# Minibinder design against an SRPBCC family protein

Target, an SRPBCC family protein from Actinomycetes: MAWRPRRDPLPDEVRAALQLRRKERILTTTPDRAGRWHVATDQALHLDADDGHRRVPWHCVDRATWDRDTEQLVIFEVADFGQPQPRYALDMAEPGQLLEVVRERVTASIVLSRHVPVAGSRGLKVVARRPPAGDGGVSWSFWLDNGLEPDTPEVVEAANRGLAEARAELGL

Starting minibinder, 63 residues: QDVRYILHLEEVDGKLVANFYRVDENDDSEPLPVFIEKDEDKVTVWLLVDDKLVPWTFPFKFR

In silico complex, binder last:
Amino acid sequence: MAWRPRRDPLPDEVRAALQLRRKERILTTTPDRAGRWHVATDQALHLDADDGHRRVPWHCVDRATWDRDTEQLVIFEVADFGQPQPRYALDMAEPGQLLEVVRERVTASIVLSRHVPVAGSRGLKVVARRPPAGDGGVSWSFWLDNGLEPDTPEVVEAANRGLAEARAELGL
Amino acid sequence: QDVRYILHLEEVDGKLVANFYRVDENDDSEPLPVFIEKDEDKVTVWLLVDDKLVPWTFPFKFR
């Protein structure tokens, strides 16, 4: 019997449910403790959520954190207007390759990130992102460091300055 | 106070859309009211924080 490369252990029914787009390639597959399969591709994060399959393009993955105390990989998606952020908590023994790929793919969606100081080392971060697979408008986010309030004049001025500088750098 | 504020701004089909959140120490997100006022040479994003309406004004230019 000839040796074969180790193949992806993804169950056939999970693979079929992904409905991968043309030229979409799987980067990693990971089961959680509940036996649910999560799949990162070059275009999107595919989550097996309680209410079914969820495909999250990388520019829509807002943040991901590893919670060591609960042993969960927690992922937040950018919400639709006026809705709570979708939150996915994946029960895992360790964050593994999935967290590494999520970090890399989220970073790849960032076209510009600029930290604007306000008070000492605390400030705000201005981030511009684009869809990974094609044309699209730039999405902006402003991340205030812990302890900064949005009604502080210095914070408002920093956000304005940061956005203006970031837009100029991108030719916008 | 172990909270962080996040503002998202995106242009969708020629319209500016905003989402505003307060994130606590447990990484739980609370959506907060946000309104956009677009003028000819500026955009004001109004943030509602603890019953106070806070303006963030940006010099947006549209062609």

The binder's first strand pairs with the target strand running from W140 to L144. On one side, binder W56, F58 and F60 cover a largely hydrophobic surface that includes target F142 and the helix from V155 to R167. On the other, the binder meets the target's A79–Q85 loop and a polar patch around target R63.

All structures and binding effects here are computed predictions, not laboratory measurements. Each round makes substitutions in the current lead, which is initially the starting design.

## The paired strand and its flanks

Round 1 changes D to G at position 2, W to I at position 56 and T to S at position 57. Predicted affinity comes out far behind the starting design. Binder W56 lies against target F142, L144, P150, V155, V156 and A159 and hydrogen-bonds to the P150 backbone, whereas isoleucine only grazes the helix. S57 loses the backbone bond to target N160. G2 gains one to target N146, but losing the large ring probably dominates.

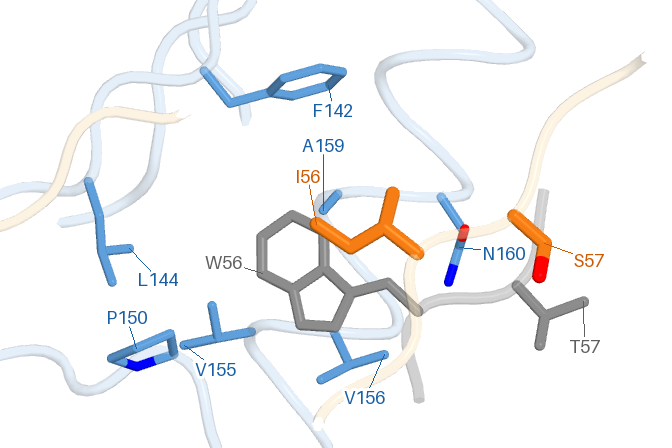
W to I at position 56 and T to S at position 57 near target F142, P150 and N160, with old side chains gray, new ones orange and target residues blue. Each close-up shows one of several predicted models, with close polar atoms joined by dashes; the text goes by what most predictions agree on, which may be fewer bonds.

Round 2 changes L to Y at position 7 and F to Y at position 60. Carrying these, the binder is predicted to interact far more weakly, and its placement becomes uncertain. In the lead, binder L7 pairs with and rests against target F142, while F60 touches target L163 and R167. A bulkier, more polar ring may fit poorly at position 7.

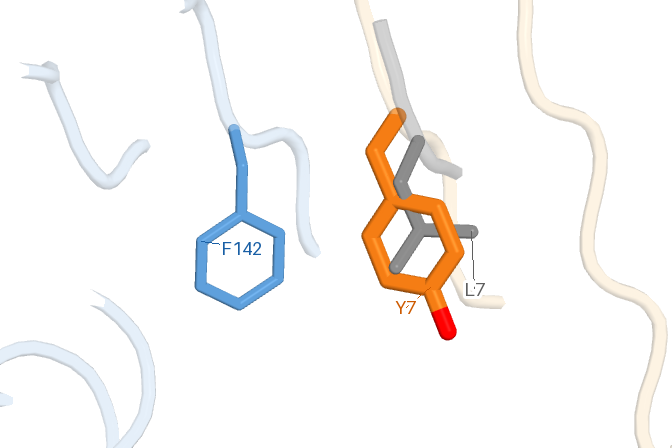
L to Y at position 7, beside target F142.

Round 3 changes H to Q at position 8 and N to E at position 19. Interaction is predicted to be disfavoured. Binder Q8 keeps histidine's contacts with target D62, V78 and S141. E19 trades a hydrogen bond to the target A79 backbone for one to F81, and brings negative charge beside target D80, a possible cost.

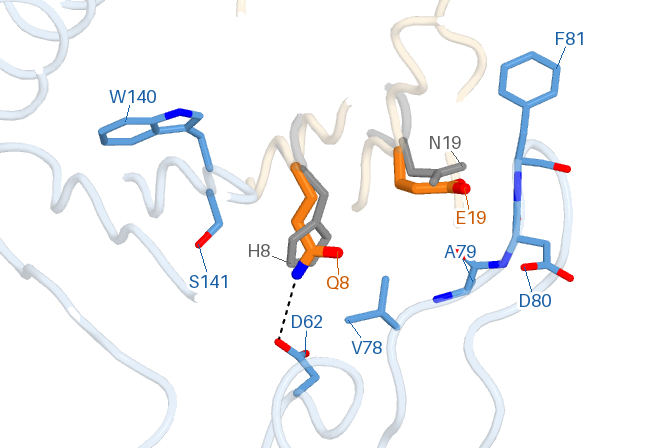
H to Q at position 8 and N to E at position 19, with target D62 and V78–F81.

Round 4 changes L to Q at position 7 and P to V at position 31. Against the current lead, modelled binding is far weaker. The binder sits differently: Q7 has no lasting target contact, and V31 gives up proline's contact with target P84. A polar amide probably cannot replace leucine against target F142.

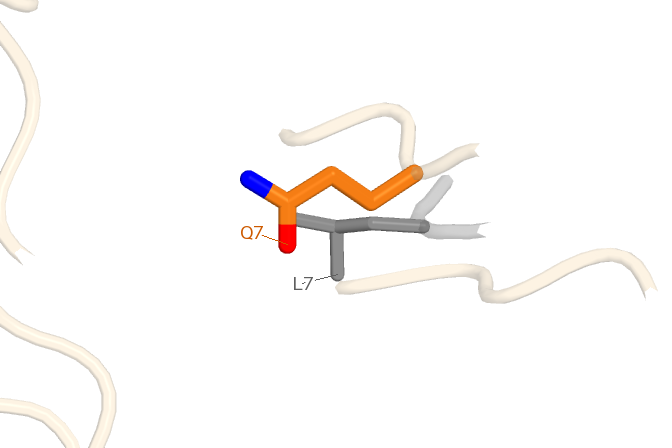
L to Q at position 7, with the old binder laid onto the new pose and no target residue close enough to draw.

Round 5 changes D to Y at position 2, L to E at position 7 and F to Y at position 20. Predicted binding comes out far weaker, with no reliable docking arrangement. Binder L7 and F20 originally cover target F142 and P150, so added charge and polarity may be unwelcome on this face.

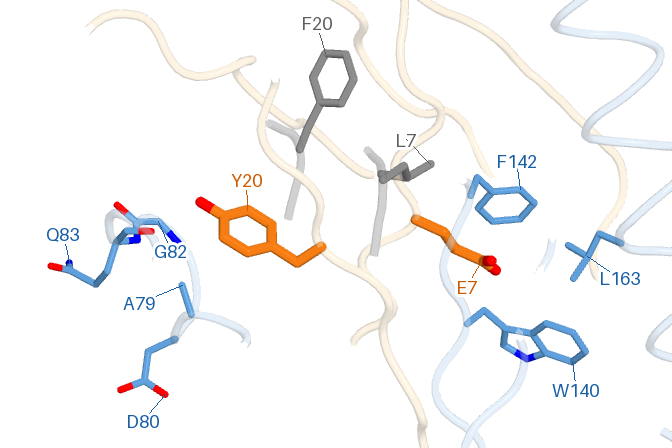
L to E at position 7 and F to Y at position 20, laid onto the earlier pose, with target F142, W140 and L163.

## The acidic residues and the F81 loop

Round 6 changes E to M at position 11 and V to K at position 54. Computed affinity falls far behind the current lead. Position 11 stays clear of the target. Binder K54 touches target D151 as valine does, but the salt bridge from binder K52 to D151 disappears. The neighbouring lysines may interfere with each other.

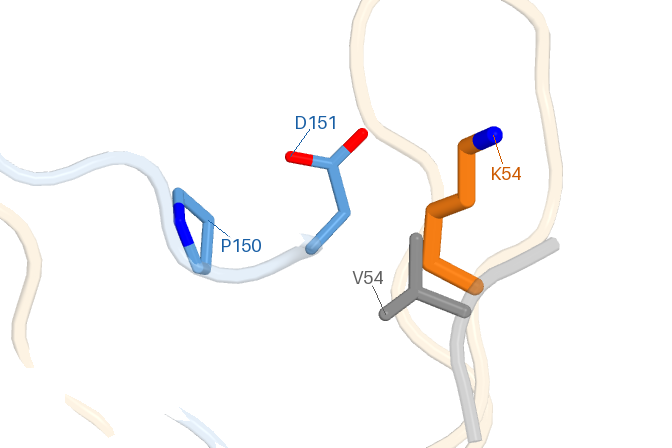
V to K at position 54, with target P150 and D151.

Round 7 changes H to I at position 8 and S to D at position 29. The variant is predicted to interact more weakly. Binder I8 still touches target V78 and S141 but cannot hydrogen-bond to D62. D29 forms a salt bridge with target R63, while binder D27 loses its own. D29 also approaches the like-charged target D62, and that repulsion may offset extra strand pairing near the binder's N-terminus.

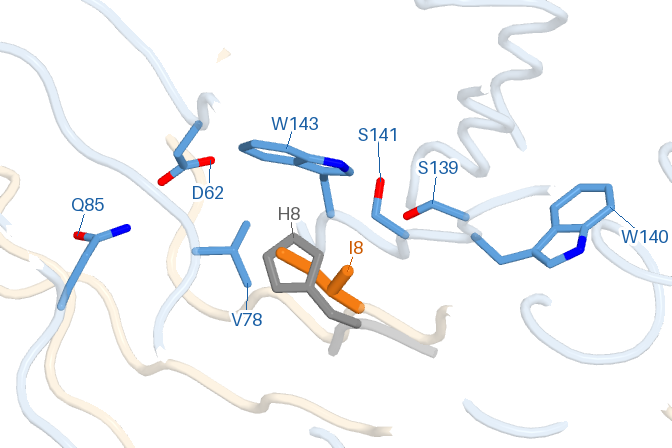
H to I at position 8, with target D62, V78 and S141.

Round 8 changes H to R at position 8, V to K at position 17 and P to K at position 59. Interaction is predicted to be favoured, and this variant becomes the current lead. Binder R8 gives up the bond to target D62 but reaches F81 and hydrogen-bonds to the A79 backbone, plausibly helped by its length. K17 keeps valine's contact with F81, and K59, like proline, only brushes target N160. N-terminal strand pairing extends too, but it also does in round 7, so it is unlikely to be the whole explanation.

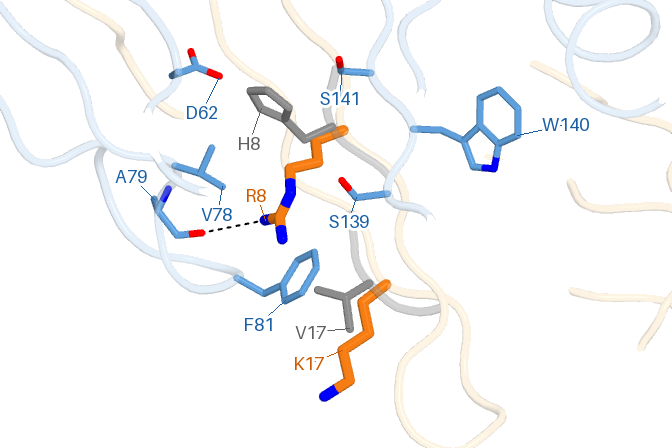
H to R at position 8 and V to K at position 17, with target D62, V78, A79 and F81.

Round 9 changes V to I at position 3 and N to F at position 19. Relative to the new lead, predicted binding is weaker. Binder I3 adds contact with target L144. F19 spreads over target V78–F81 but cannot make asparagine's hydrogen bonds to the A79 and G82 backbone, and binder K17 loses touch with F81. This loop appears to need a polar partner.

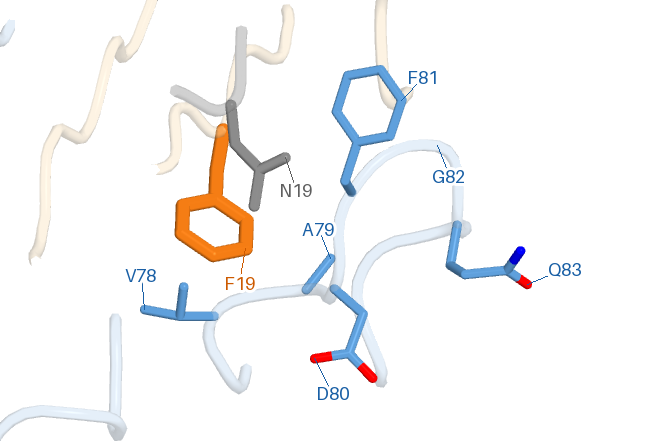
N to F at position 19, with the target's V78–Q83 stretch.

## The sheet and the polar patch

Round 10 changes L to S at position 7 and V to Q at position 23. Modelled binding comes out far weaker, and the pose is unresolved. Binder V23 only skims target R63 in the lead, so the likelier cause is that small, polar serine leaves target F142 uncovered.

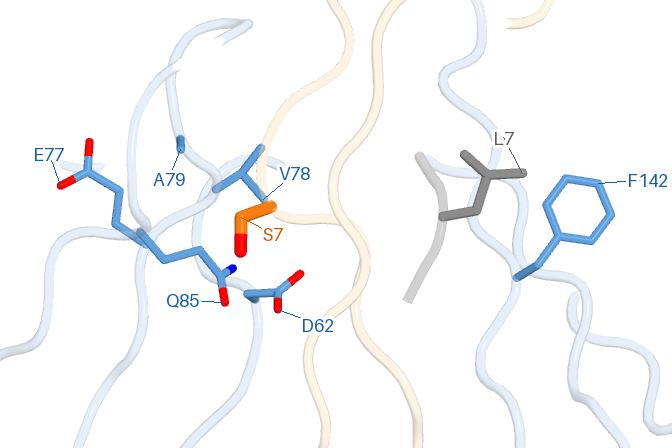
L to S at position 7, laid onto the earlier pose, with target F142 among the residues drawn.

Round 11 changes D to N at position 2 and N to K at position 26. Predicted affinity comes out ahead, and both substitutions carry forward. Binder N26 has no stable target contact, whereas lysine forms a salt bridge with target D69. N2 makes less contact with target N146 than aspartate does, so the new charge pair is the more evident gain.

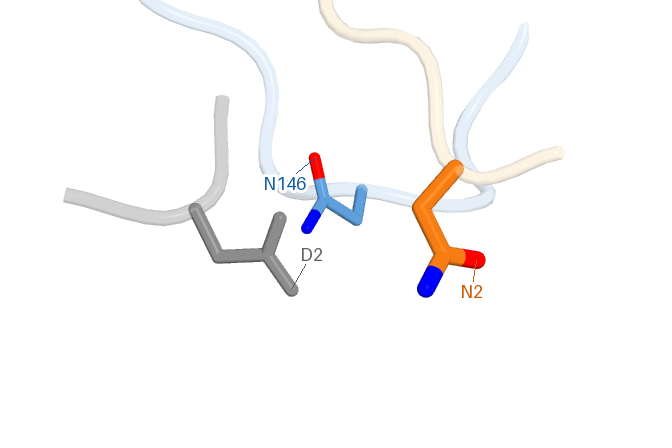
D to N at position 2 near target N146, with the old binder laid onto the new pose.

Round 12 changes L to Y at position 9, E to M at position 10 and D to Q at position 28. The expected interaction is weaker than the current lead's. Binder Y9 keeps its backbone pairing, but its side chain rests on target W140 instead of F142. M10 loses the hydrogen bond to target S139 and contact with F81 and P131. Q28 loses the salt bridge to target R87. Any of these could contribute.

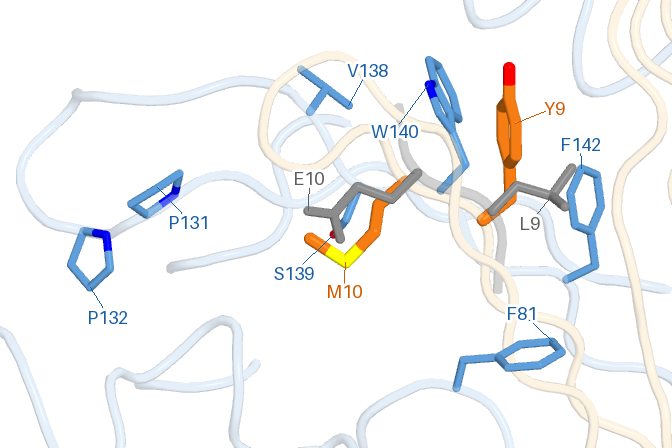
L to Y at position 9 and E to M at position 10, with target F81, S139, W140 and F142.

## The helix face and the interface rim

Round 13 changes L to W at position 47 and F to Y at position 60. Interaction is predicted to be disfavoured. Binder W47 lies more fully against target P150 than leucine does, and Y60 keeps phenylalanine's contacts with target L163 and R167. These contacts do not explain the decline.

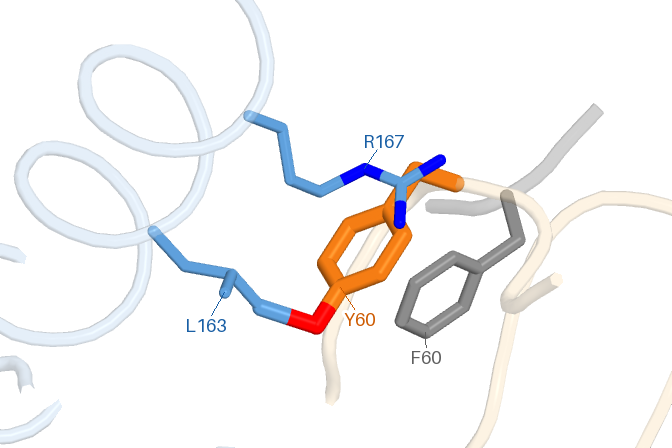
F to Y at position 60, with target L163 and R167.

Round 14 changes R to G at position 4 and D to P at position 27. Against the current lead, computed binding is far weaker. Binder G4 pairs with the target L144 backbone but loses arginine's hydrogen bond to N146. P27 rests on target F76 and R87, giving up aspartate's bonds to target R63 and T65. Binder D28 and S29 also lose their bonds to target R87 and Q85, suggesting that proline disturbs the whole polar segment.

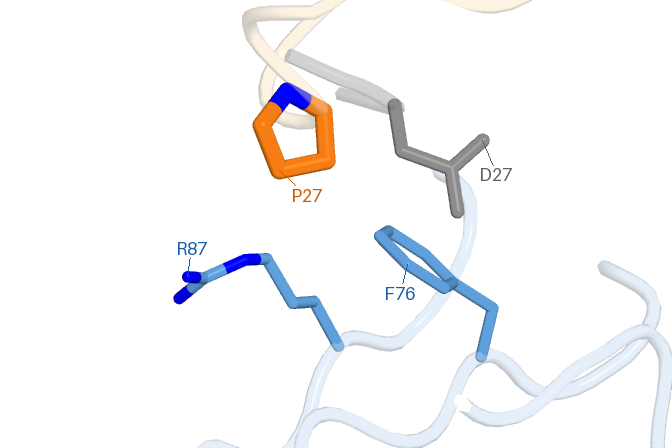
D to P at position 27 near target F76 and R87, with the old binder laid onto the new pose.

Round 15 changes D to N at position 28 and F to W at position 60. Predicted binding comes out stronger, making this the current lead. Binder N28 holds target R87 by a hydrogen bond in place of a salt bridge. W60 keeps target L163 and exchanges R167 for W140, so the larger ring may better span helix and strand. New hydrogen bonds also join binder R8 to target S139 and binder R63 to the target G136 backbone.

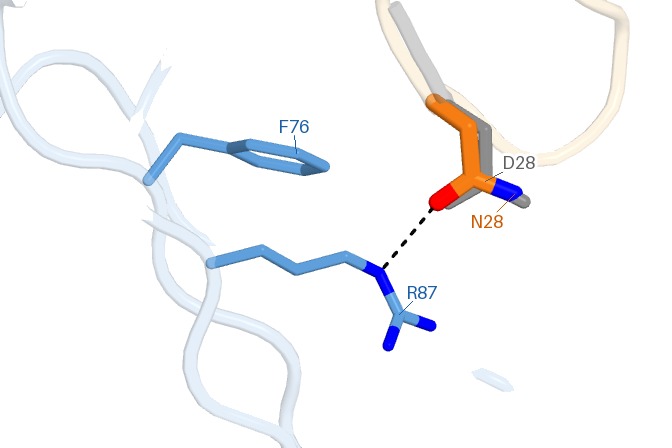
D to N at position 28, with target F76 and R87.

## The first strand and the N-terminus

Round 16 changes E to Y at position 10 and N to Q at position 19. Predicted affinity falls far behind the current lead. Binder Y10 still touches target F81 and S139 but loses the hydrogen bond to S139. The longer Q19 bonds to the target backbone at A79 and D80 instead of D80 and G82. N-terminal strand pairing also recedes, suggesting effects beyond the substituted sites.

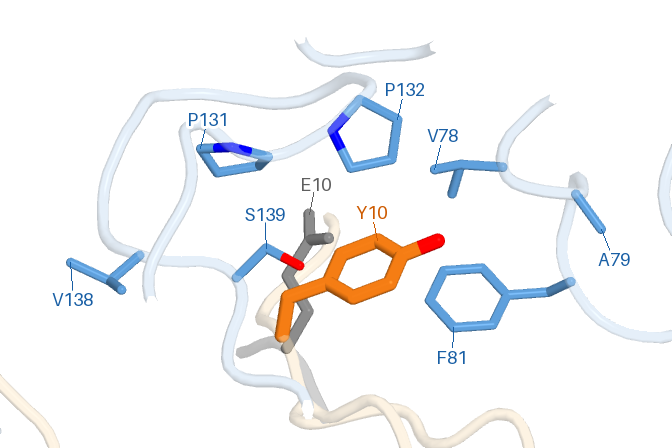
E to Y at position 10, with target F81, P132 and S139.

Round 17 changes V to H at position 3 and V to I at position 54. The variant is predicted to interact more weakly. Binder I54 keeps valine's contacts with target P150 and D151. H3 gains a backbone bond to target N146 but leaves W143, and binder N2 and R4 lose their strand pairing. Valine, which suits extended backbones, may hold this end in place better.

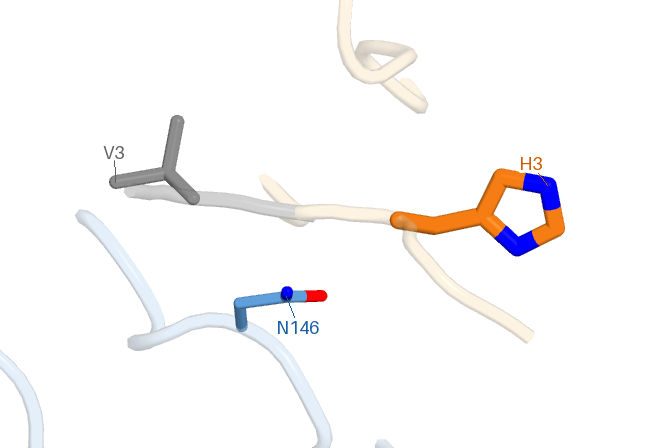
V to H at position 3 near target N146, with the old binder laid onto the new pose.

## The resulting interface

The best design overall comes from round 15 and retains the substitutions of rounds 8 and 11. It is predicted to bind far more strongly than the starting design, with a confidently modelled interface.

Final sequence: QNVRYILRLEEVDGKLKANFYRVDEKDNSEPLPVFIEKDEDKVTVWLLVDDKLVPWTFKWKFR

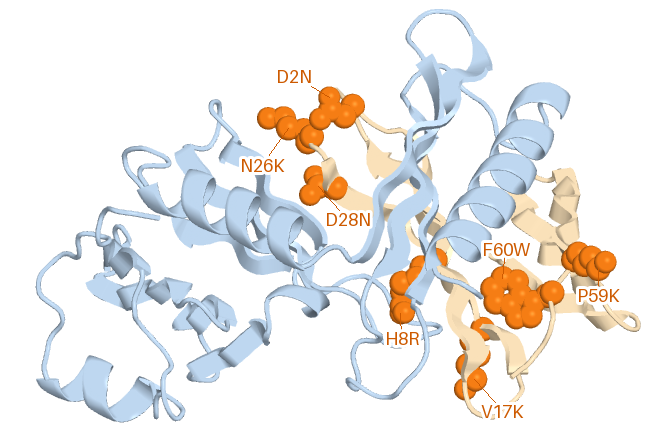
The whole final complex, with the target pale blue, the binder pale orange and side chains that differ from the start as orange spheres.

Because every round combines substitutions, preferences at single positions are inferences. The predictions favour a binder that pairs its backbone along target W140–N146 and covers target F142 with hydrophobic side chains. Binder L7 appears central, since every variant replacing it loses or changes the pose. Binder L9 and the aromatic W56, F58 and W60 complete this face, with W56 and F58 spanning target F142 and the helix.

Around that core, the predictions favour well-placed polar groups. Binder R8 and N19 bond to the backbone of the target's F81 loop, and E10 bonds to target S139. Binder K26 pairs with target D67 and D69, D27 with target R63, and K52 with target D151, while neutral N28 appears sufficient for target R87.

They argue against a polar or bulky residue at binder position 7, a smaller one at 56 and proline at 27. Negative charge beside target D62 or D80, lysine at binder position 54, and swapping the hydrogen bonds at binder positions 10 and 19 for extra bulk also look best avoided.